Reading a nanobody interface on a Cdc6 C-terminal domain

The binder, a nanobody, covers a patch of helices and loops on its target, a Cdc6 C-terminal domain-containing protein from Panagrolaimus. Every structure and outcome here is computed rather than measured.

Target: MPILFTKSLSSHQECLLRSIVQEIRATSLEELDFFLVYDCYHRNSLLMTLEPMEMSSVAGLLSSLQRIGYIDVKCHGLVSRRISLKTSVDEIDYLLRQMKLSNEC

Starting nanobody: QVQLQESGGGLVQPGGSLRLSCAASGSISSIYANGWYRQAPGKQRELVAAIFSSGIIAYADSVKGRFTISRDNAKNTVYLQMNSLKPEDTAVYYCTARLDPSGPTYWGQGTQVTVSS

The two are predicted to dock like this:
Amino acid sequence: MPILFTKSLSSHQECLLRSIVQEIRATSLEELDFFLVYDCYHRNSLLMTLEPMEMSSVAGLLSSLQRIGYIDVKCHGLVSRRISLKTSVDEIDYLLRQMKLSNEC
Amino acid sequence: QVQLQESGGGLVQPGGSLRLSCAASGSISSIYANGWYRQAPGKQRELVAAIFSSGIIAYADSVKGRFTISRDNAKNTVYLQMNSLKPEDTAVYYCTARLDPSGPTYWGQGTQVTVSS
């Protein structure tokens, strides 16, 4: 596996990434629909006392996570986004456990 | 450091009302978000209500229309008015505060609410 540089994520980026991991584990799907991810992100934001961002802003967070190298985002038309992890769920989980929101739980 | 102290819990009959208060003290310049959470025995902790500095308020579906969150900024105190209480509302209620979205969440020690005949 190529070395993945660990970057400091904002609380919203971390929440979004946790939501993607959570949904992959819950559904066993390799690729998630954007609306499913947004629903999960919205709930998790509230659980962590973070004000949920609007869908358009979350789409921008997905682009940032893709640039960092955590996820792939595939677009099918203007509104259809499919999200998958770039690396293993266990590797992402390990990284998330070192982050700020994990320490609050 | 921020300290949170809940008050107002107790025993109440179904259909009754309680008002919870949560006073924040310590080094506080501003508050980004306040929340109320609850945990019943053997269950996971769940959000009841949240109020953000933006003015946005969120409620769990199970309490919408019965509970009201509010905040007195001058006193750094958040409230939860609980009306039409049901036995399933029985839980330990925790208040929370987050001073900014990049910082930690502070938790109170909790207050017991028991709804029973």

Numbering is sequential along each chain, not an antibody scheme. At the start, the nanobody's Tyr32, Tyr37, Phe52 and Arg98 meet the target stretch from Leu46 to Glu51, while CDR3 also reaches target Ser11 and Lys100. Edits are always in the nanobody, and each candidate is compared with the parent sequence, the best design so far.

1. Q: Would swapping the starting sequence for a candidate with Ser54 to Thr, Ser102 to Asp, Gly103 to Leu and Thr105 to Asn improve predicted binding? A: Yes, greatly, and it becomes the parent sequence. In CDR3, Asp102 replaces a backbone hydrogen bond to target Lys100 with a salt bridge and also engages target Ser10 and Ser11. Thr54 adds packing to its hydrogen bond with target Glu51, Asn105 bonds to target Thr49 and Glu104, and Leu103 makes no lasting contact. The added polar contacts probably help, though no edit is isolated.

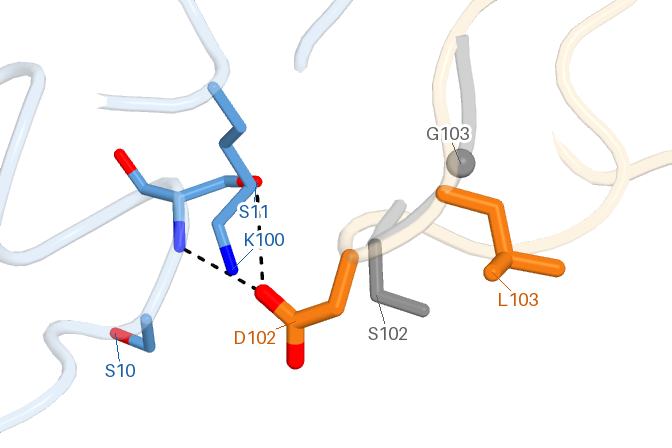
Ser102 to Asp and Gly103 to Leu near target Ser10, Ser11 and Lys100, with old side chains gray, new ones orange and target residues blue. Each close-up shows one of several predicted models, with close polar atoms joined by dashes; the text goes by what most predictions agree on, which may be fewer bonds.

2. Q: In what direction, if any, would Phe52 to Tyr, Pro101 to Ile and Pro104 to Gly move predicted binding? A: Sharply downward, with no reliable pose. Phe52 in CDR2 had rested on target Leu46, Thr49, Leu50 and Glu51. An added hydroxyl may suit that spot poorly, or losing both prolines may loosen CDR3.

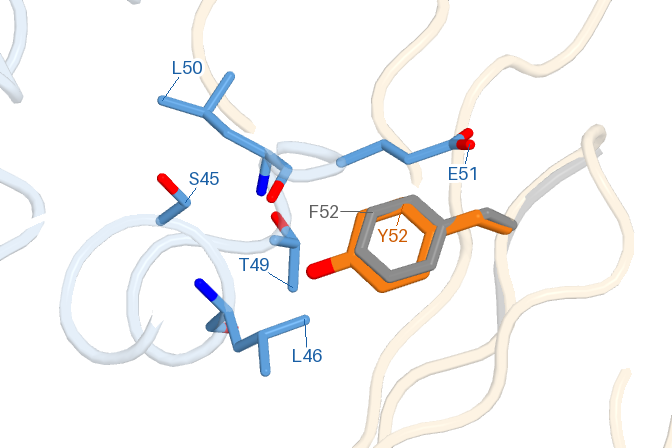
Phe52 to Tyr, overlaid on the parent pose, beside target Leu46, Thr49, Leu50 and Glu51.

3. Q: Are Ile56 to Val, Ala58 to Tyr and Leu103 to Gly tolerated without loss of predicted affinity? A: Yes, it even improves, and the edits carry forward. In CDR2, Val56 still packs against target Glu51 and Tyr58 against target Leu46, while position 103 stays out of contact. The larger ring may cover the leucine better, but the contacts do not clearly explain the gain.

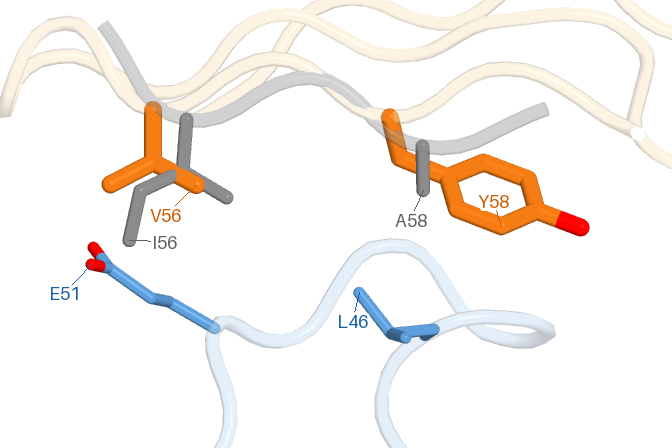
Ile56 to Val and Ala58 to Tyr beside target Leu46 and Glu51.

4. Q: What happens to modelled binding if we go with Phe52 to Val, Thr54 to Ile, Tyr58 to Val and Pro101 to Lys? A: It gets much weaker, and no trustworthy pose emerges. Both rings that lay on target Leu46 are gone, as is the hydroxyl that bonded to target Glu51. Valines are plausibly too short to cover that surface.

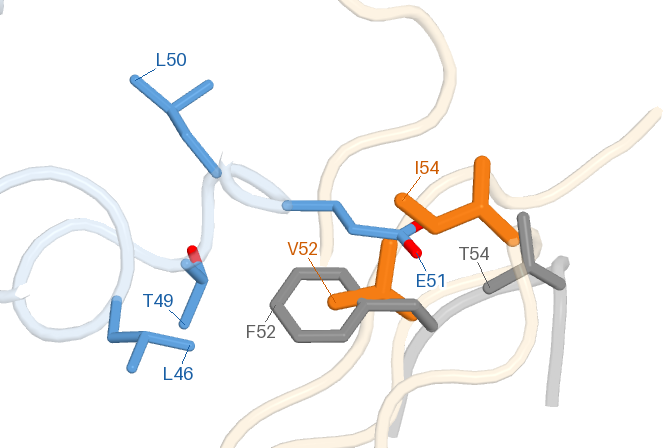
Phe52 to Val and Thr54 to Ile, overlaid on the parent pose, beside target Leu46, Thr49, Leu50 and Glu51.

5. Q: Would a candidate with Val56 to Arg and Leu99 to Pro bind better than the parent sequence in the prediction? A: Yes, an improvement, making it the new parent sequence. Position 56 gives up packing on target Glu51, and its long, positive side chain forms a salt bridge with target Glu54. Pro99, like the leucine, has no regular target contact but might stiffen CDR3. Either edit could contribute.

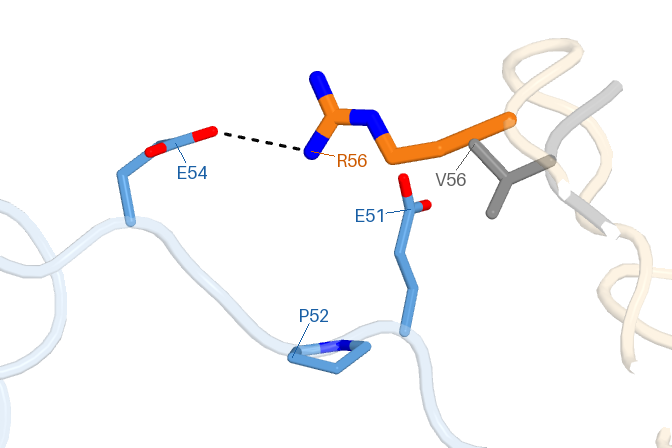
Val56 to Arg near target Glu51, Pro52 and Glu54.

6. Q: Which way, if any, would Phe52 to Trp and Arg98 to Asn move computed binding? A: Far downward. Trp52 keeps the phenylalanine's partners and adds target Pro52, but Asn98 loses hold of the target. Arg98 in CDR3 had bonded to the backbone of target Met48 and Thr49, packed on Leu50 and paired with Glu104. Losing that network is the likelier cause, although the bulkier ring may also cost something.

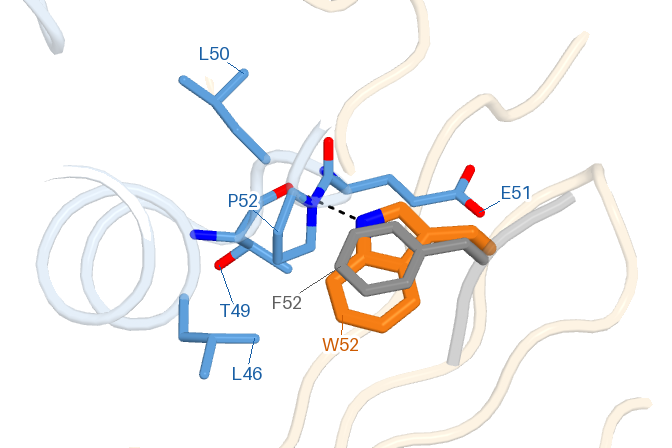
Phe52 to Trp beside target Leu46, Thr49, Leu50, Glu51 and Pro52.

7. Q: Can the nanobody take Tyr58 to Phe and Asp102 to Met without losing predicted affinity? A: No, affinity is lost. Phe58 preserves the packing that the tyrosine now makes on target His42, Leu46 and Pro52. Met102 still touches target Ser10 but loses the hydrogen bonds to Ser11 and the salt bridge to Lys100, suggesting that this corner prefers a carboxylate.

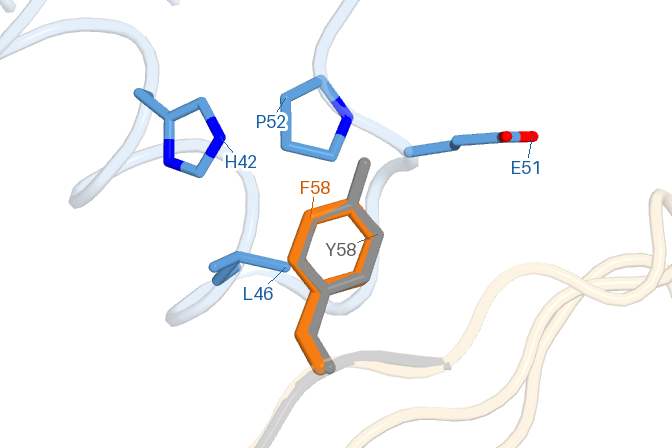
Tyr58 to Phe beside target His42, Leu46 and Pro52.

8. Q: What becomes of predicted binding with Arg56 to Tyr, Tyr58 to Phe and Asn105 to Trp? A: It weakens greatly, and the nanobody shifts position. The salt bridge to target Glu54 and a hydrogen bond to target Thr49 disappear. Phe58 now lies on target Phe35, Met55 and Val79, and Trp105 on target Leu36. Since Phe58 stayed put in candidate 7, the other two aromatics are the likelier disruptors.

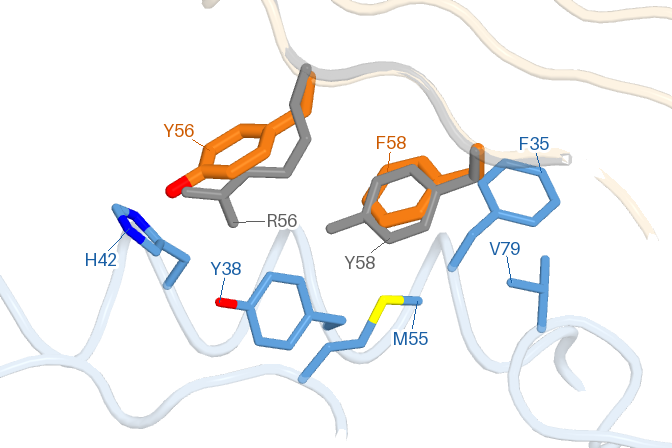
Tyr58 to Phe and Arg56 to Tyr, with the old binder overlaid on the new pose, near target Phe35, Tyr38, Met55 and Val79.

9. Q: Would trading the parent sequence for one with Tyr32 to His, Thr54 to Val, Pro101 to Gly and Asn105 to Gly improve modelled binding? A: No, a setback. His32 in CDR1 keeps the bond to target Glu51's backbone but leaves target Leu50. Val54 has threonine's shape without its hydroxyl, so it only packs against Glu51. The glycines give up hydrogen bonds to target Ser11 and Thr49. These losses probably add up.

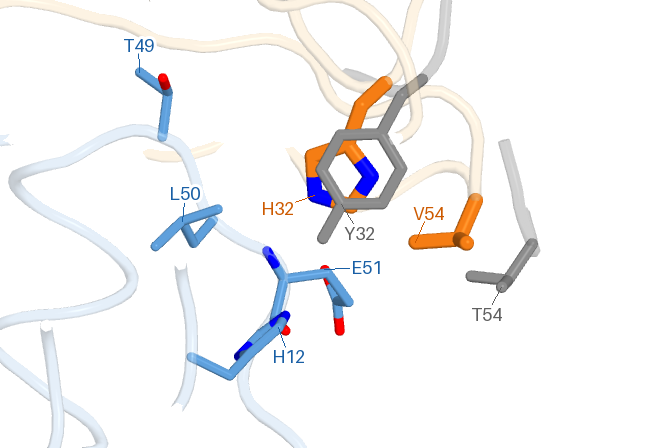
Tyr32 to His and Thr54 to Val near target Thr49, Leu50 and Glu51.

10. Q: In what direction, if any, would Thr54 to Arg, Arg56 to Ser and Thr96 to Ser shift expected binding? A: It stays about level, and the parent sequence is kept. The salt bridge to target Glu54 goes, but Arg54 forms one with target Glu51, which Ser56 also hydrogen-bonds. Ser96 retains threonine's bond to target Thr49. This acidic edge seems to accept more than one arrangement of charge and hydroxyl.

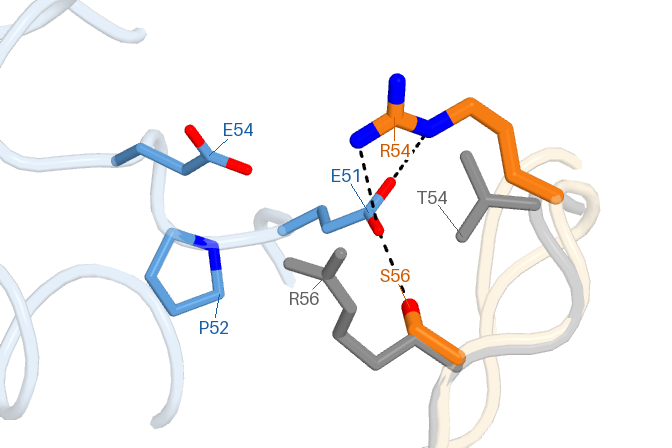
Thr54 to Arg and Arg56 to Ser near target Glu51, Pro52 and Glu54.

11. Q: Are Tyr32 to Trp, Ala50 to Phe and Asp102 to Asn tolerated without loss of computed affinity? A: No, the loss is large and the pose becomes uncertain. Asn102 lacks the charge that paired with target Lys100. Bigger rings may also crowd the interface, where Tyr32 met target Leu50 and Ala50 only grazed target Leu46.

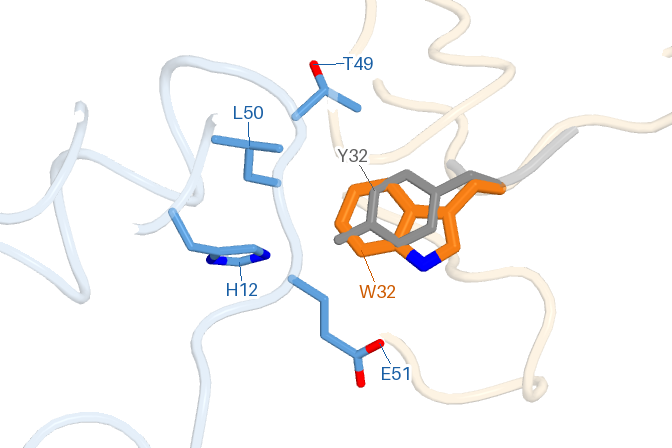
Tyr32 to Trp, overlaid on the parent pose, near target Thr49, Leu50 and Glu51.

12. Q: What happens to predicted binding if we choose Tyr32 to Thr, Asn34 to Asp and Thr96 to Leu? A: It gets much weaker, and the pose moves. Thr32 loses target Leu50 and Glu51, and Asp34 finds no stable partner. Leu96 packs against target Thr49 instead of hydrogen-bonding to it, while the nanobody's Tyr37 and Phe52 also lose contacts there. Disturbing this polar center may unseat the binder.

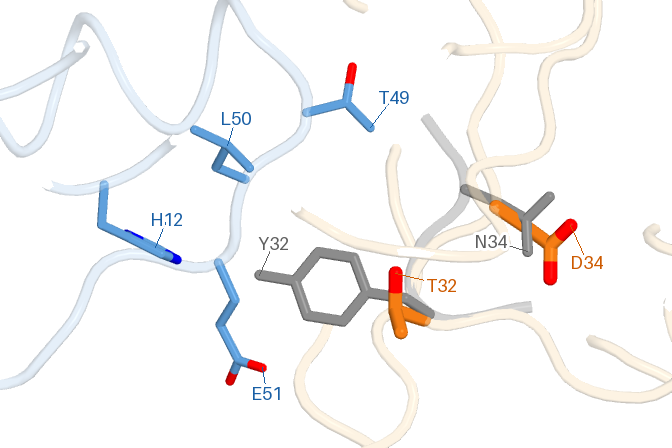
Tyr32 to Thr and Asn34 to Asp near target Thr49, Leu50 and Glu51.

13. Q: Would switching to a candidate with Thr54 to Ser and Tyr58 to Gly improve predicted binding? A: No, it is a step back. Ser54 keeps the hydrogen bond to target Glu51 but not the packing. Gly58 has no side chain to cover target His42, Leu46 and Pro52, which is probably the greater cost.

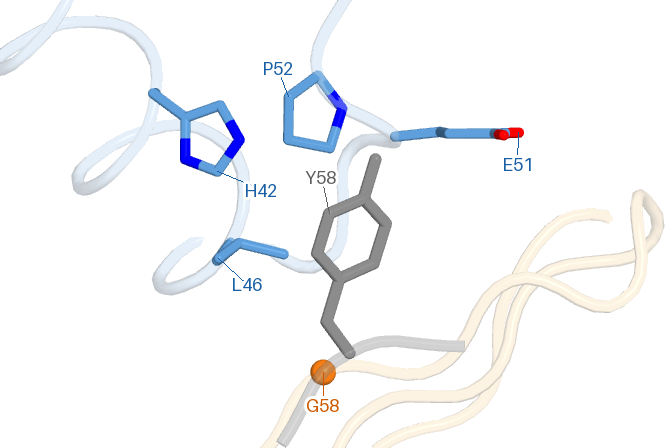
Tyr58 to Gly beside target His42, Leu46 and Pro52.

14. Q: Where would Tyr32 to Gln, Gly35 to Ser and Pro101 to Ile take modelled binding? A: Downward. Ile101 preserves its backbone bond to target Ser11, and Ser35 in CDR1 gains a bond to target Thr49, although the nanobody's Tyr37 loses one there. Gln32 lets go of target Leu50 and Glu51, so the missing ring is a reasonable suspect.

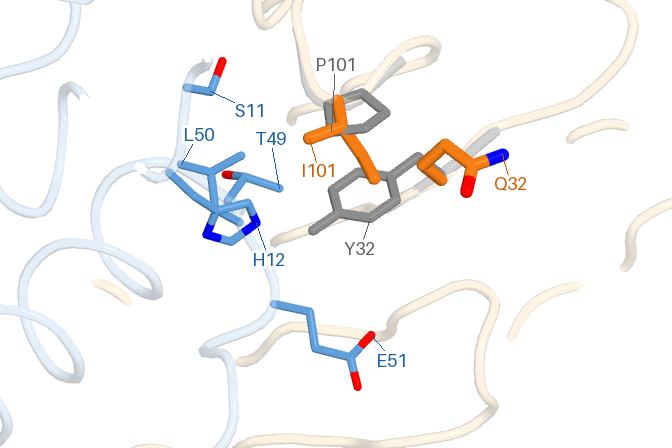
Pro101 to Ile and Tyr32 to Gln near target Ser11, Leu50 and Glu51.

15. Q: Does predicted affinity survive Tyr32 to Lys, Gly35 to Thr, Tyr58 to Asn and Asn105 to Ile? A: No, it falls. Lys32 settles on no partner despite nearby target Glu51, and Asn58 keeps only target Leu46. Thr35 bonds to target Thr49, Ile105 merely packs there, and the nanobody's Asp102 loses its salt bridge. The new contacts apparently cannot make up for these losses.

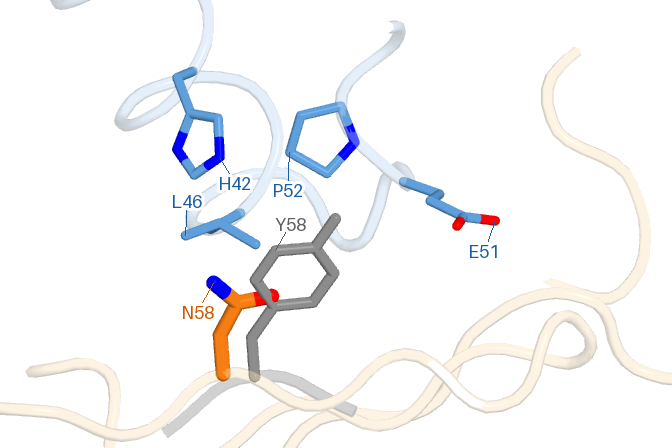
Tyr58 to Asn beside target His42, Leu46 and Pro52.

16. Q: What happens to computed binding with Arg98 to Glu and Asn105 to Leu? A: It weakens sharply, leaving no dependable pose. Glutamate cannot donate arginine's hydrogen bonds to the target backbone and would likely repel target Glu104. Leucine's side chain cannot bond to target Thr49 either.

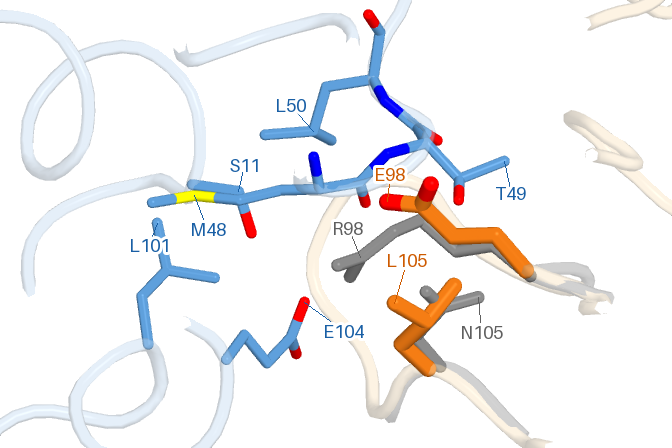
Arg98 to Glu and Asn105 to Leu, overlaid on the parent pose, near target Met48, Thr49, Leu50 and Glu104.

The best design is candidate 5, predicted to bind far better than the start and with a confidently modelled interface. It carries Ser54 to Thr, Ile56 to Arg, Ala58 to Tyr, Leu99 to Pro, Ser102 to Asp and Thr105 to Asn.

Final nanobody: QVQLQESGGGLVQPGGSLRLSCAASGSISSIYANGWYRQAPGKQRELVAAIFSTGRIYYADSVKGRFTISRDNAKNTVYLQMNSLKPEDTAVYYCTARPDPDGPNYWGQGTQVTVSS

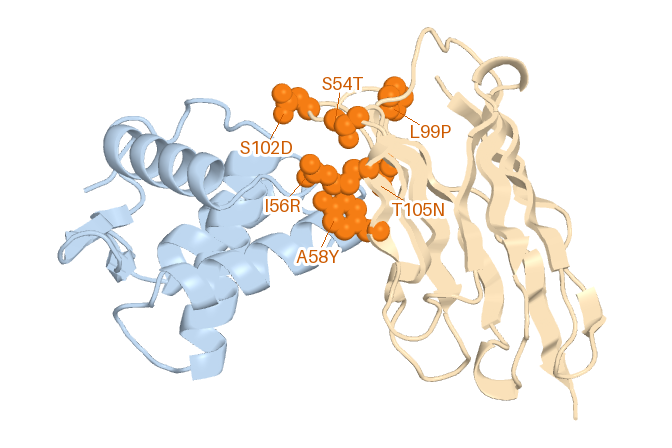
The final complex, target pale blue and binder pale orange, with side chains that differ from the start as orange spheres.

The predictions favor aromatic cover along the target's Leu46 to Pro52 stretch: the nanobody's Tyr32 on Leu50, Phe52 across the middle, and a ring at 58 over His42, Leu46 and Pro52. They favor polar partners for target Thr49, supplied by Tyr37, Thr96 and Asn105, with Arg98 holding the neighboring target backbone.

They also favor matched charges: Arg98 toward target Glu104, Asp102 toward target Lys100 and Ser11, and an arginine and a hydroxyl shared between positions 54 and 56, facing the target's acidic edge at Glu51 and Glu54.

The changes to avoid appear to be replacing Tyr32, Phe52 or Arg98, removing the ring at 58, neutralizing Asp102, and putting hydrophobic side chains at 96 or 105. Because every candidate combines edits, these preferences remain inferences.